# Nanobody variants against 7,8-dihydroneopterin aldolase

The target is 7,8-dihydroneopterin aldolase from Flavobacteriales.

Target sequence: MYKIYVENIRCYSYHGCLEEETVIGGNYVVDVVVDLENPKLSGNDDLKETIDYCDVTNVVKDVMKTPKKLIETVCETICDRILALSENIQKAEVSLTKIKPPIDGDVEKVKVVITKER

Starting nanobody, numbered sequentially along the chain: QVQLVESGGGLVQAGGSLRLSCAASGFTFSDYYTGWYRQAPGKQRELVAAINTDGTTGYADFVEGRFTISRGNAKNTVYLQMNSLSVEDTAVYYCATARQEGYRIVDFYWGQGTQVTVSS

In silico complex, binder last:
Amino acid sequence: MYKIYVENIRCYSYHGCLEEETVIGGNYVVDVVVDLENPKLSGNDDLKETIDYCDVTNVVKDVMKTPKKLIETVCETICDRILALSENIQKAEVSLTKIKPPIDGDVEKVKVVITKER
Amino acid sequence: QVQLVESGGGLVQAGGSLRLSCAASGFTFSDYYTGWYRQAPGKQRELVAAINTDGTTGYADFVEGRFTISRGNAKNTVYLQMNSLSVEDTAVYYCATARQEGYRIVDFYWGQGTQVTVSS
């Protein structure tokens, strides 16, 4: 079992429950951690024996393009899509952070973390 | 006084195109975020497309690449180019605008709407 971290995926997206929030959009950061079953990495240096890191970022970018009311829904969708990339992925943890959310008070960010296992 | 006036709606056959316009007065779009929403009878109003102050866009899933939001030359008009229209696109389309001041969203305004009707 080994981990791959794909961190600091920056997105501008239009999620939120408030209509005003969906008009202005927001800055988001997505971090993904995948646990891969420790294959017998054969030393063949073959991309097919691991995941393509670009596939992770493409999943994130694709999901982030569609506005949702709850960022929890977005985060869970990313988890599901990441798990579907390979049968070797045993666990996916996705952190979705909204920067400078429109909340009373001086809140720098709100983060949702969702973890899913096979 | 902030006013938003939508235009460009009408009756169109399925597969056709329309271009909606949202003209603003009383402010400049350069400081404002703009979105298009739609509401079909008996349904809740839903986001169609949005454009922020730097031109970054977002689209609802049902748009499926058929619509394009853009900002006009004077930056006081926002457009929605709608192609490959289907009956499911029939709705009243609203322009909305907002400004952000610090962490707060202010000056949220709606237009009166323009009817789009797609016939089969």

All structures and binding outcomes here are computed predictions, not measurements.

## CDR1 and CDR3 at the target helix

The Y33A variant is predicted to bind far more tightly than the starting design and becomes the current lead. In CDR1, the tyrosine lies against V23 and I24 of a target helix, whereas alanine keeps only the I24 contact. Since less contact gives a better result, the large ring may hinder the binder from settling against the helix.

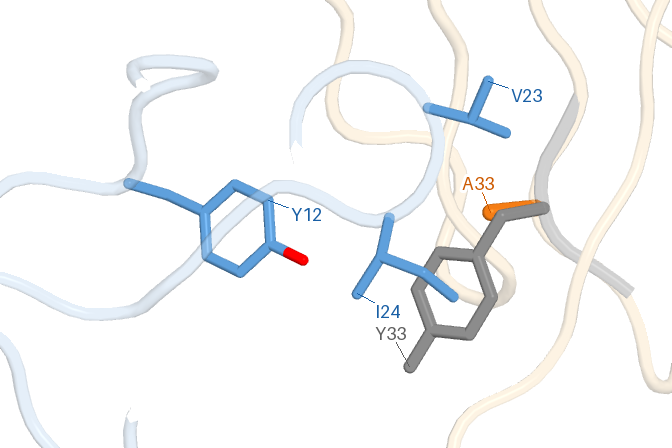
Y33A beside target Y12, V23 and I24, with the old side chain in gray, the new one in orange and target residues in blue. These views use one predicted model apiece and draw its polar contacts as dashes; a bond that most other predictions lack is treated as absent in the text.

The next step introduces I105N, and predicted affinity worsens. The CDR3 isoleucine rests against target E20, E21, I24 and P102, while the polar asparagine finds no lasting partner. Binder Y37 also loses its hydrogen bond to the target V23 backbone, and binder Q100 and Y103 lose their packing against target I24 and K100, respectively. The isoleucine thus appears to steady the surrounding interface, and it is retained.

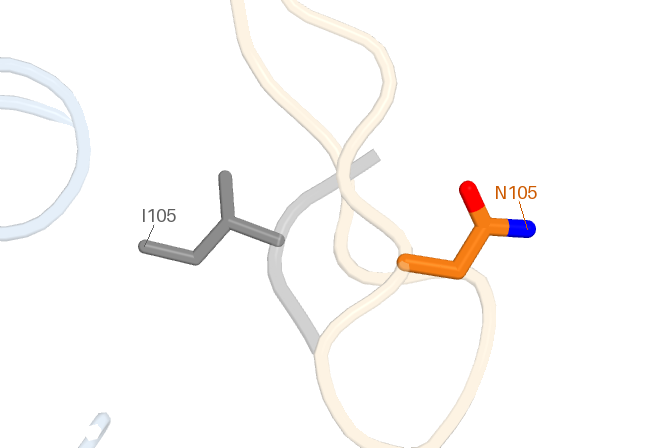
I105N, with the earlier binder superposed on the new pose.

## CDR2 and the aromatic residues of CDR3

With A50V/R99Y/Y103F, predicted affinity falls steeply, and the variant cannot be placed reliably on the target. In the current lead, binder A50 meets target Y14, binder R99 grazes target I24, and binder Y103 lies against target K100, D106 and V107. Added bulk at position 50 or loss of the hydroxyl at 103 could matter, but the mutations are not tested separately.

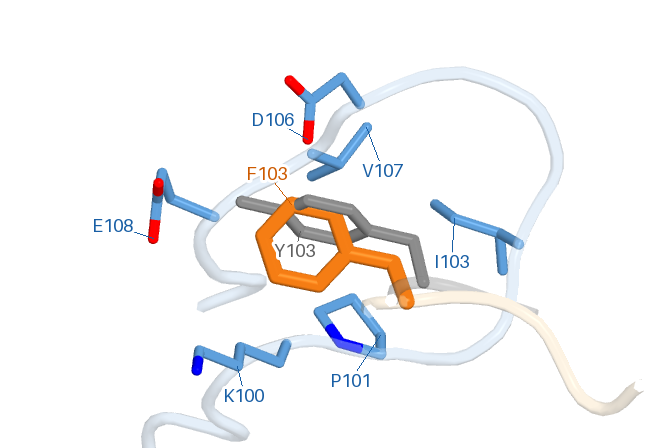
Y103F among target K100, P101, I103, D106, V107 and E108.

T34A/T57R/F108Q follows, and computed affinity is sharply down, with no dependable binding geometry. Binder T34 and T57 only brush target V23 and Y14, respectively, while binder F108 covers target E19, E20 and V23. Exchanging that ring for a polar amide plausibly removes useful packing, although the other mutations may contribute.

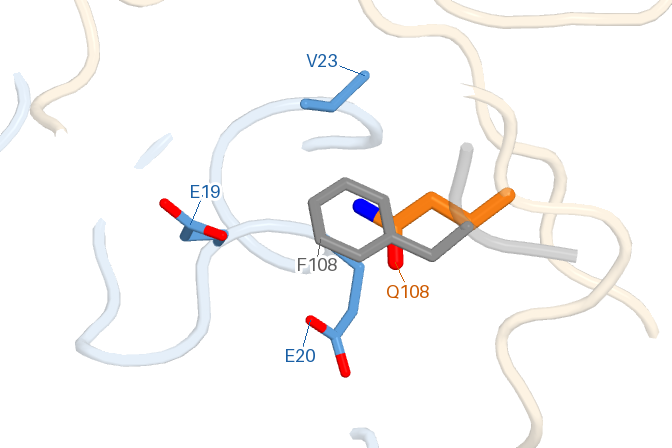
F108Q beside target E19, E20 and V23.

For A50Y/N52E/I105A, modelled binding deteriorates greatly relative to the current lead, and no well-defined complex emerges. In the lead's CDR2, A50 contacts target Y14, and N52 packs against target Y12 and makes a backbone hydrogen bond to target Y14. The variant brings bulk and charge to this aromatic patch while trimming the CDR3 isoleucine, so several causes are possible.

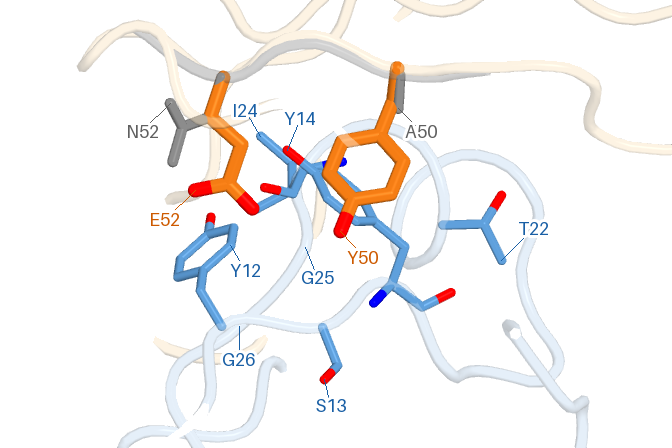
A50Y and N52E superposed on the earlier pose, near target Y12, Y14, T22 and I24.

The T34I/A50Q/Y103H variant is predicted to bind far less tightly than the current lead, and its position on the target is uncertain. It alters a marginal contact with target V23, lengthens the side chain facing target Y14, and offers a smaller, more polar ring to target K100, D106 and V107. Every larger residue tried at binder position 50 accompanies a large loss, which suggests limited room without isolating it as the cause.

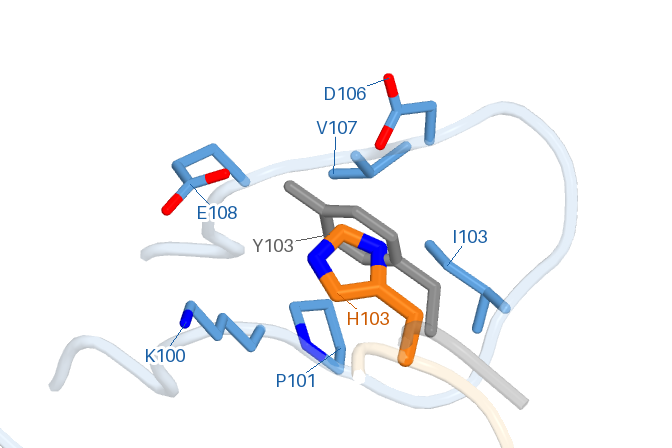
Y103H among target K100, P101, I103, D106, V107 and E108.

## Around target I24

The next step introduces Q100I in CDR3, and predicted affinity worsens greatly. The binder's glutamine packs against target I24 and hydrogen-bonds to the backbone of target K100, whereas the variant yields no trustworthy complex. An isoleucine side chain cannot form hydrogen bonds and branches close to the main chain, so both the reach and the amide of glutamine may be needed.

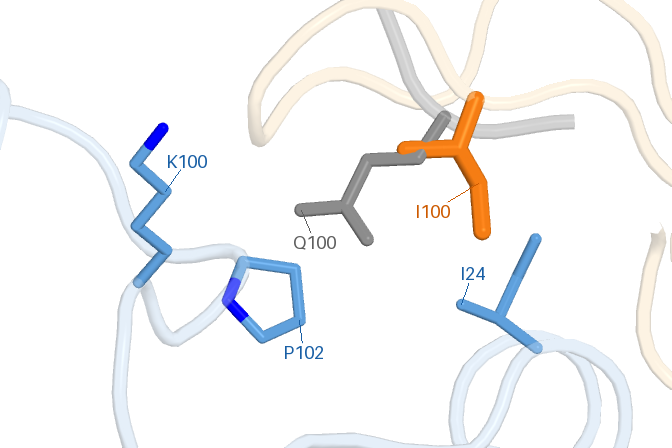
Q100I superposed on the earlier pose, near target I24, K100 and P102.

With I105M, computed affinity falls steeply. The isoleucine's contacts with target E20, E21, I24 and P102 give way to an unresolved binding mode. Methionine is nonpolar too, so hydrophobicity alone seems insufficient. Together with I105N, this suggests that the site prefers the compact, branched hydrocarbon of isoleucine.

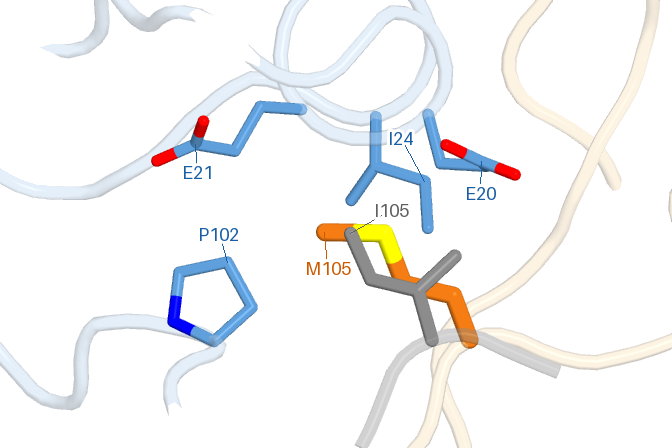
I105M beside target E20, E21, I24 and P102.

A33T leaves predicted affinity about level, and the current lead keeps alanine. Where alanine touches only target I24, threonine also reaches target Y14 and V23 and hydrogen-bonds to the I24 backbone. Elsewhere, binder D61 gains a salt bridge to target K68. A small polar residue appears to fit, but the contacts do not explain why these additions bring no clear benefit.

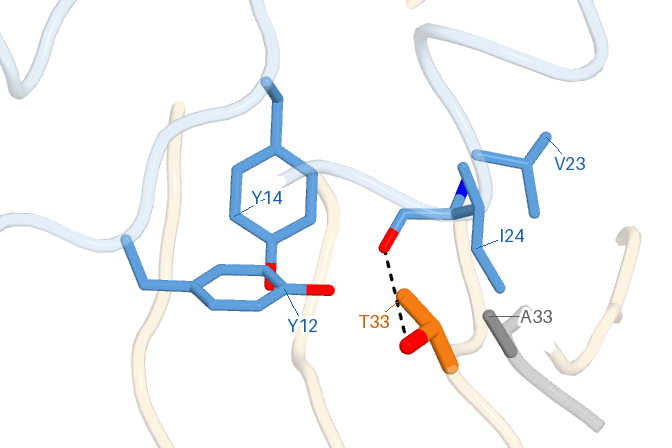
A33T beside target Y12, Y14, V23 and I24.

## Positions facing target Y14, V23 and P67

For G58E, modelled binding deteriorates severely relative to the current lead. This CDR2 glycine makes only glancing contact with target Y14, and the glutamate variant has no reliable placement. There may be no room for a long, charged side chain, or the binder may depend on a backbone shape that glycine permits.

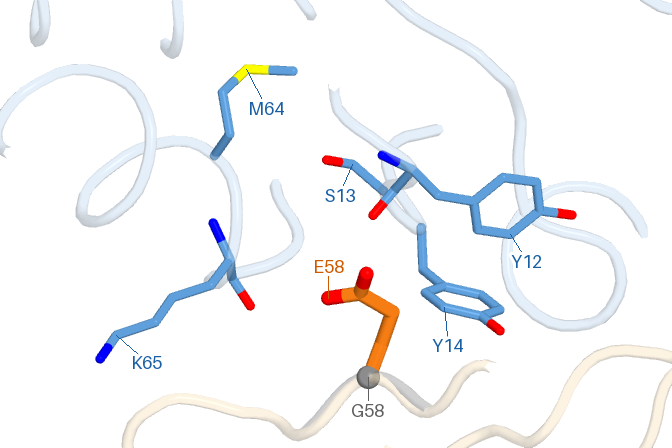
G58E superposed on the earlier pose, near target Y12, S13, Y14, M64 and K65.

The T34M variant is predicted to bind about as tightly as the current lead and is not carried forward. Either residue at this CDR1 position merely skims target V23, which may explain the tolerance. Binder A50 gains contact with target V23 and binder N52 gains a hydrogen bond to target Y12, with no evident net effect.

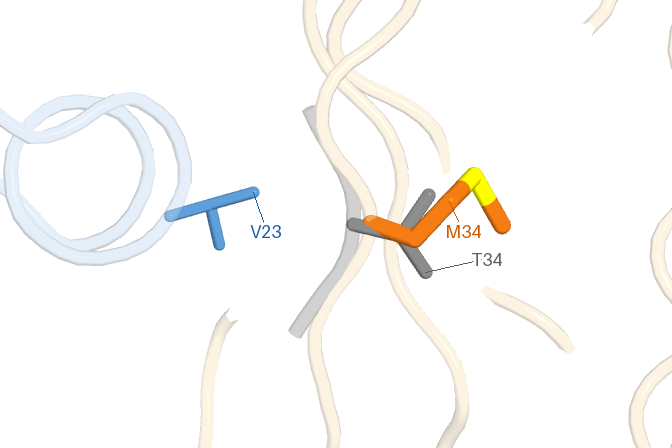
T34M beside target V23.

The next step introduces G35A/A98V/I105Q, and predicted affinity worsens greatly, leaving the bound arrangement undefined. Binder G35 lightly touches target V23, and binder A98 lightly touches target V23 and I24, so enlarging them could crowd the helix. The loss of binder I105 is also a candidate, since both single replacements there are unfavorable.

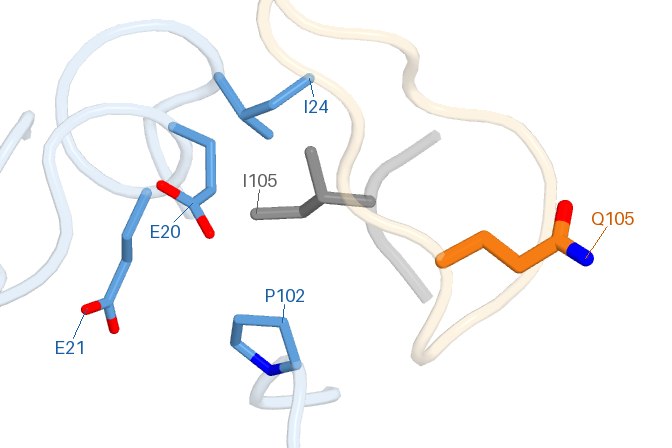
I105Q superposed on the earlier pose, near target E20, E21, I24 and P102.

With Y59E, computed affinity stays roughly where it is, and the current lead keeps tyrosine. Both residues at this CDR2 position make only slight contact with target K65, T66 and P67, so the ring probably contributes little. The salt bridge between binder D61 and target K68 appears again, as with A33T, and again accompanies no clear gain.

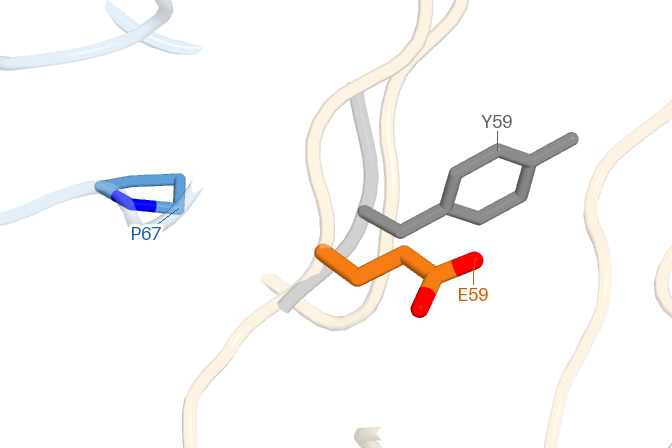
Y59E beside target P67.

## The CDR loops across target Y12, the helix and the adjoining loop

A33Y/G55E/T56V sends predicted affinity up, and this variant becomes the current lead. The restored binder Y33 contacts target I24, as alanine does, and position 55 in CDR2 has no stable target partner before or after. Binder V56 preserves the threonine's packing against target Y12 and its backbone hydrogen bond to target Y14. Valine has a methyl in place of the hydroxyl, which may suit the aromatic surface, but this step cannot assign the gain to one mutation.

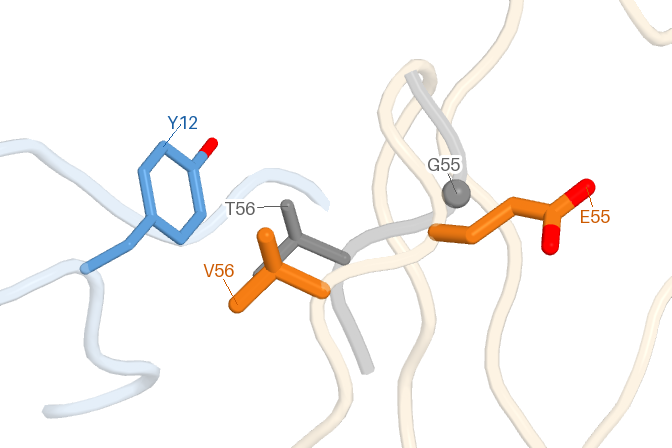
T56V and G55E shown with target Y12.

For Y33I/N52W/F108N, modelled binding deteriorates greatly relative to the new lead, and no credible complex is obtained. The replaced residues contact target I24, target Y12 and Y14, and target E19, E20 and V23, respectively. Tryptophan may be too large beside the target's tyrosines, and asparagine too small and polar to cover the helix, though the effects cannot be separated.

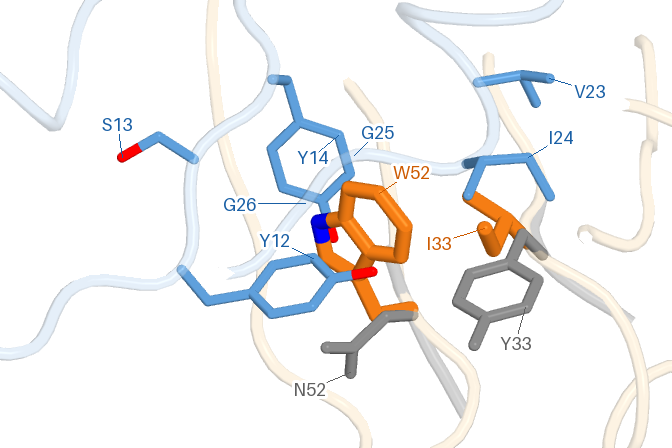
N52W and Y33I superposed on the earlier pose, near target Y12, Y14, V23 and I24.

The N52V variant is predicted to bind far less tightly than the current lead. Asparagine lies against target Y12 and makes a backbone hydrogen bond to target Y14, while valine leaves the binder without a settled orientation. The amide may help shape CDR2, or valine's branching may disturb it. Unlike the earlier combinations, this mutation shows that position 52 is sensitive on its own.

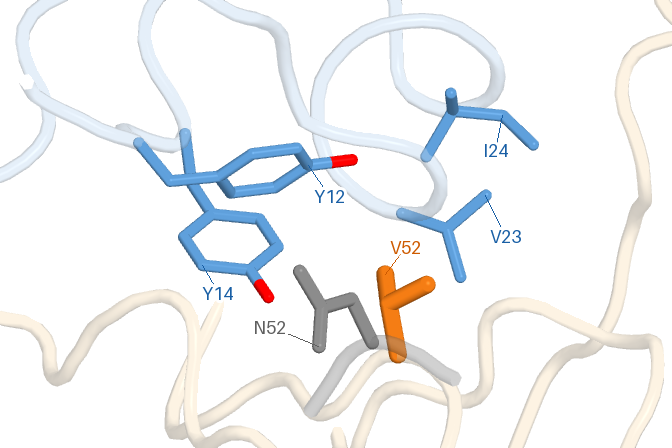
N52V superposed on the earlier pose, near target Y12, Y14, V23 and I24.

The next step reintroduces Y33A, and predicted affinity improves, giving a new current lead that retains E55 and V56. Both side chains contact target I24, so the contacts alone do not account for the difference. Alanine is nevertheless favored over tyrosine in both backgrounds, consistent with a preference for a small residue. The earlier gain from A33Y/G55E/T56V therefore probably comes from one or both CDR2 mutations.

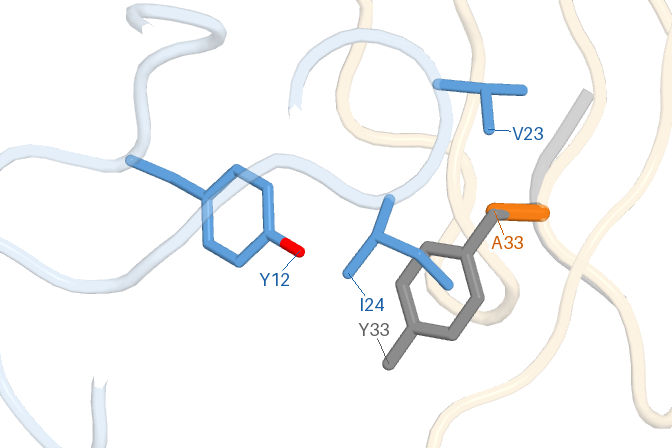
Y33A beside target Y12, V23 and I24.

With T57K/Y103N/F108E, predicted affinity falls steeply. Binder position 57 still only grazes target Y14. Binder N103 trades the ring's packing against target K100, D106 and V107 for a hydrogen bond to the V107 backbone. Binder E108 loses contact with target E19 and V23 and sets a negative charge against target E20. Binder Y37 also loses its hydrogen bond to the target V23 backbone, although binder A50 gains contact with that residue. Lost aromatic packing and charge repulsion are both plausible causes.

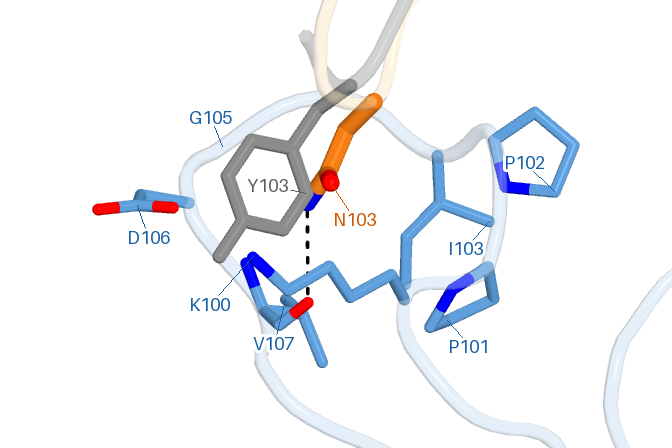
Y103N among target K100, P101, P102, I103, D106 and V107.

## What the target wants from a binder

The best design of the series carries Y33A/G55E/T56V. It is predicted to bind far more tightly than the start, and its interface is modelled with confidence.

Final sequence: QVQLVESGGGLVQAGGSLRLSCAASGFTFSDYATGWYRQAPGKQRELVAAINTDEVTGYADFVEGRFTISRGNAKNTVYLQMNSLSVEDTAVYYCATARQEGYRIVDFYWGQGTQVTVSS

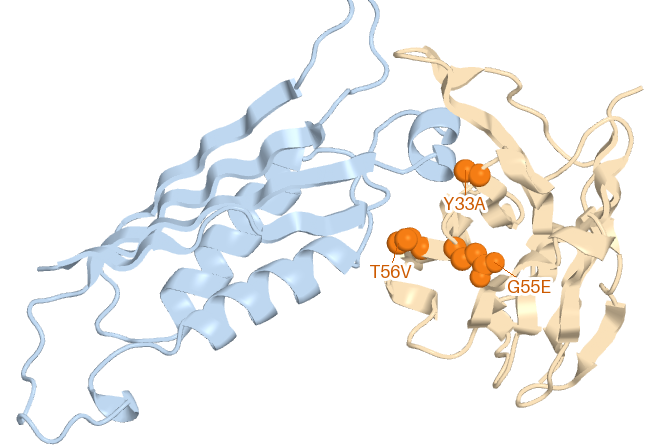
The final complex, with the target in pale blue, the binder in pale orange and side chains that differ from the start as orange spheres.

The predictions favor a binder that covers the target helix from E19 to I24 with closely fitting nonpolar side chains. This means a small residue at binder position 33, isoleucine at 105 and probably phenylalanine at 108. They also favor keeping glutamine at 100 and probably tyrosine at 103, which lies against target K100, D106 and V107. Support for both aromatic residues comes only from combined mutations.

At target Y12 and Y14, the preferred CDR2 keeps N52 and G58, probably keeps the small A50, and carries E55 and V56, whose benefit is seen only as a pair. The framework adds contacts that no step tests by mutation. Binder Y37 hydrogen-bonds to the target helix, binder R45 and W110 meet target E19 through a salt bridge and packing, and binder L47 and D61 touch target P67 and T66.

Binder positions 34 and 59 tolerate methionine and glutamate, respectively. The predictions argue against tyrosine at 33, branched hydrophobic residues at 52 or 100, glutamate at 58 and the tested replacements of I105. Less certainly, they also disfavor bulk at 50 and a negative charge facing target E20.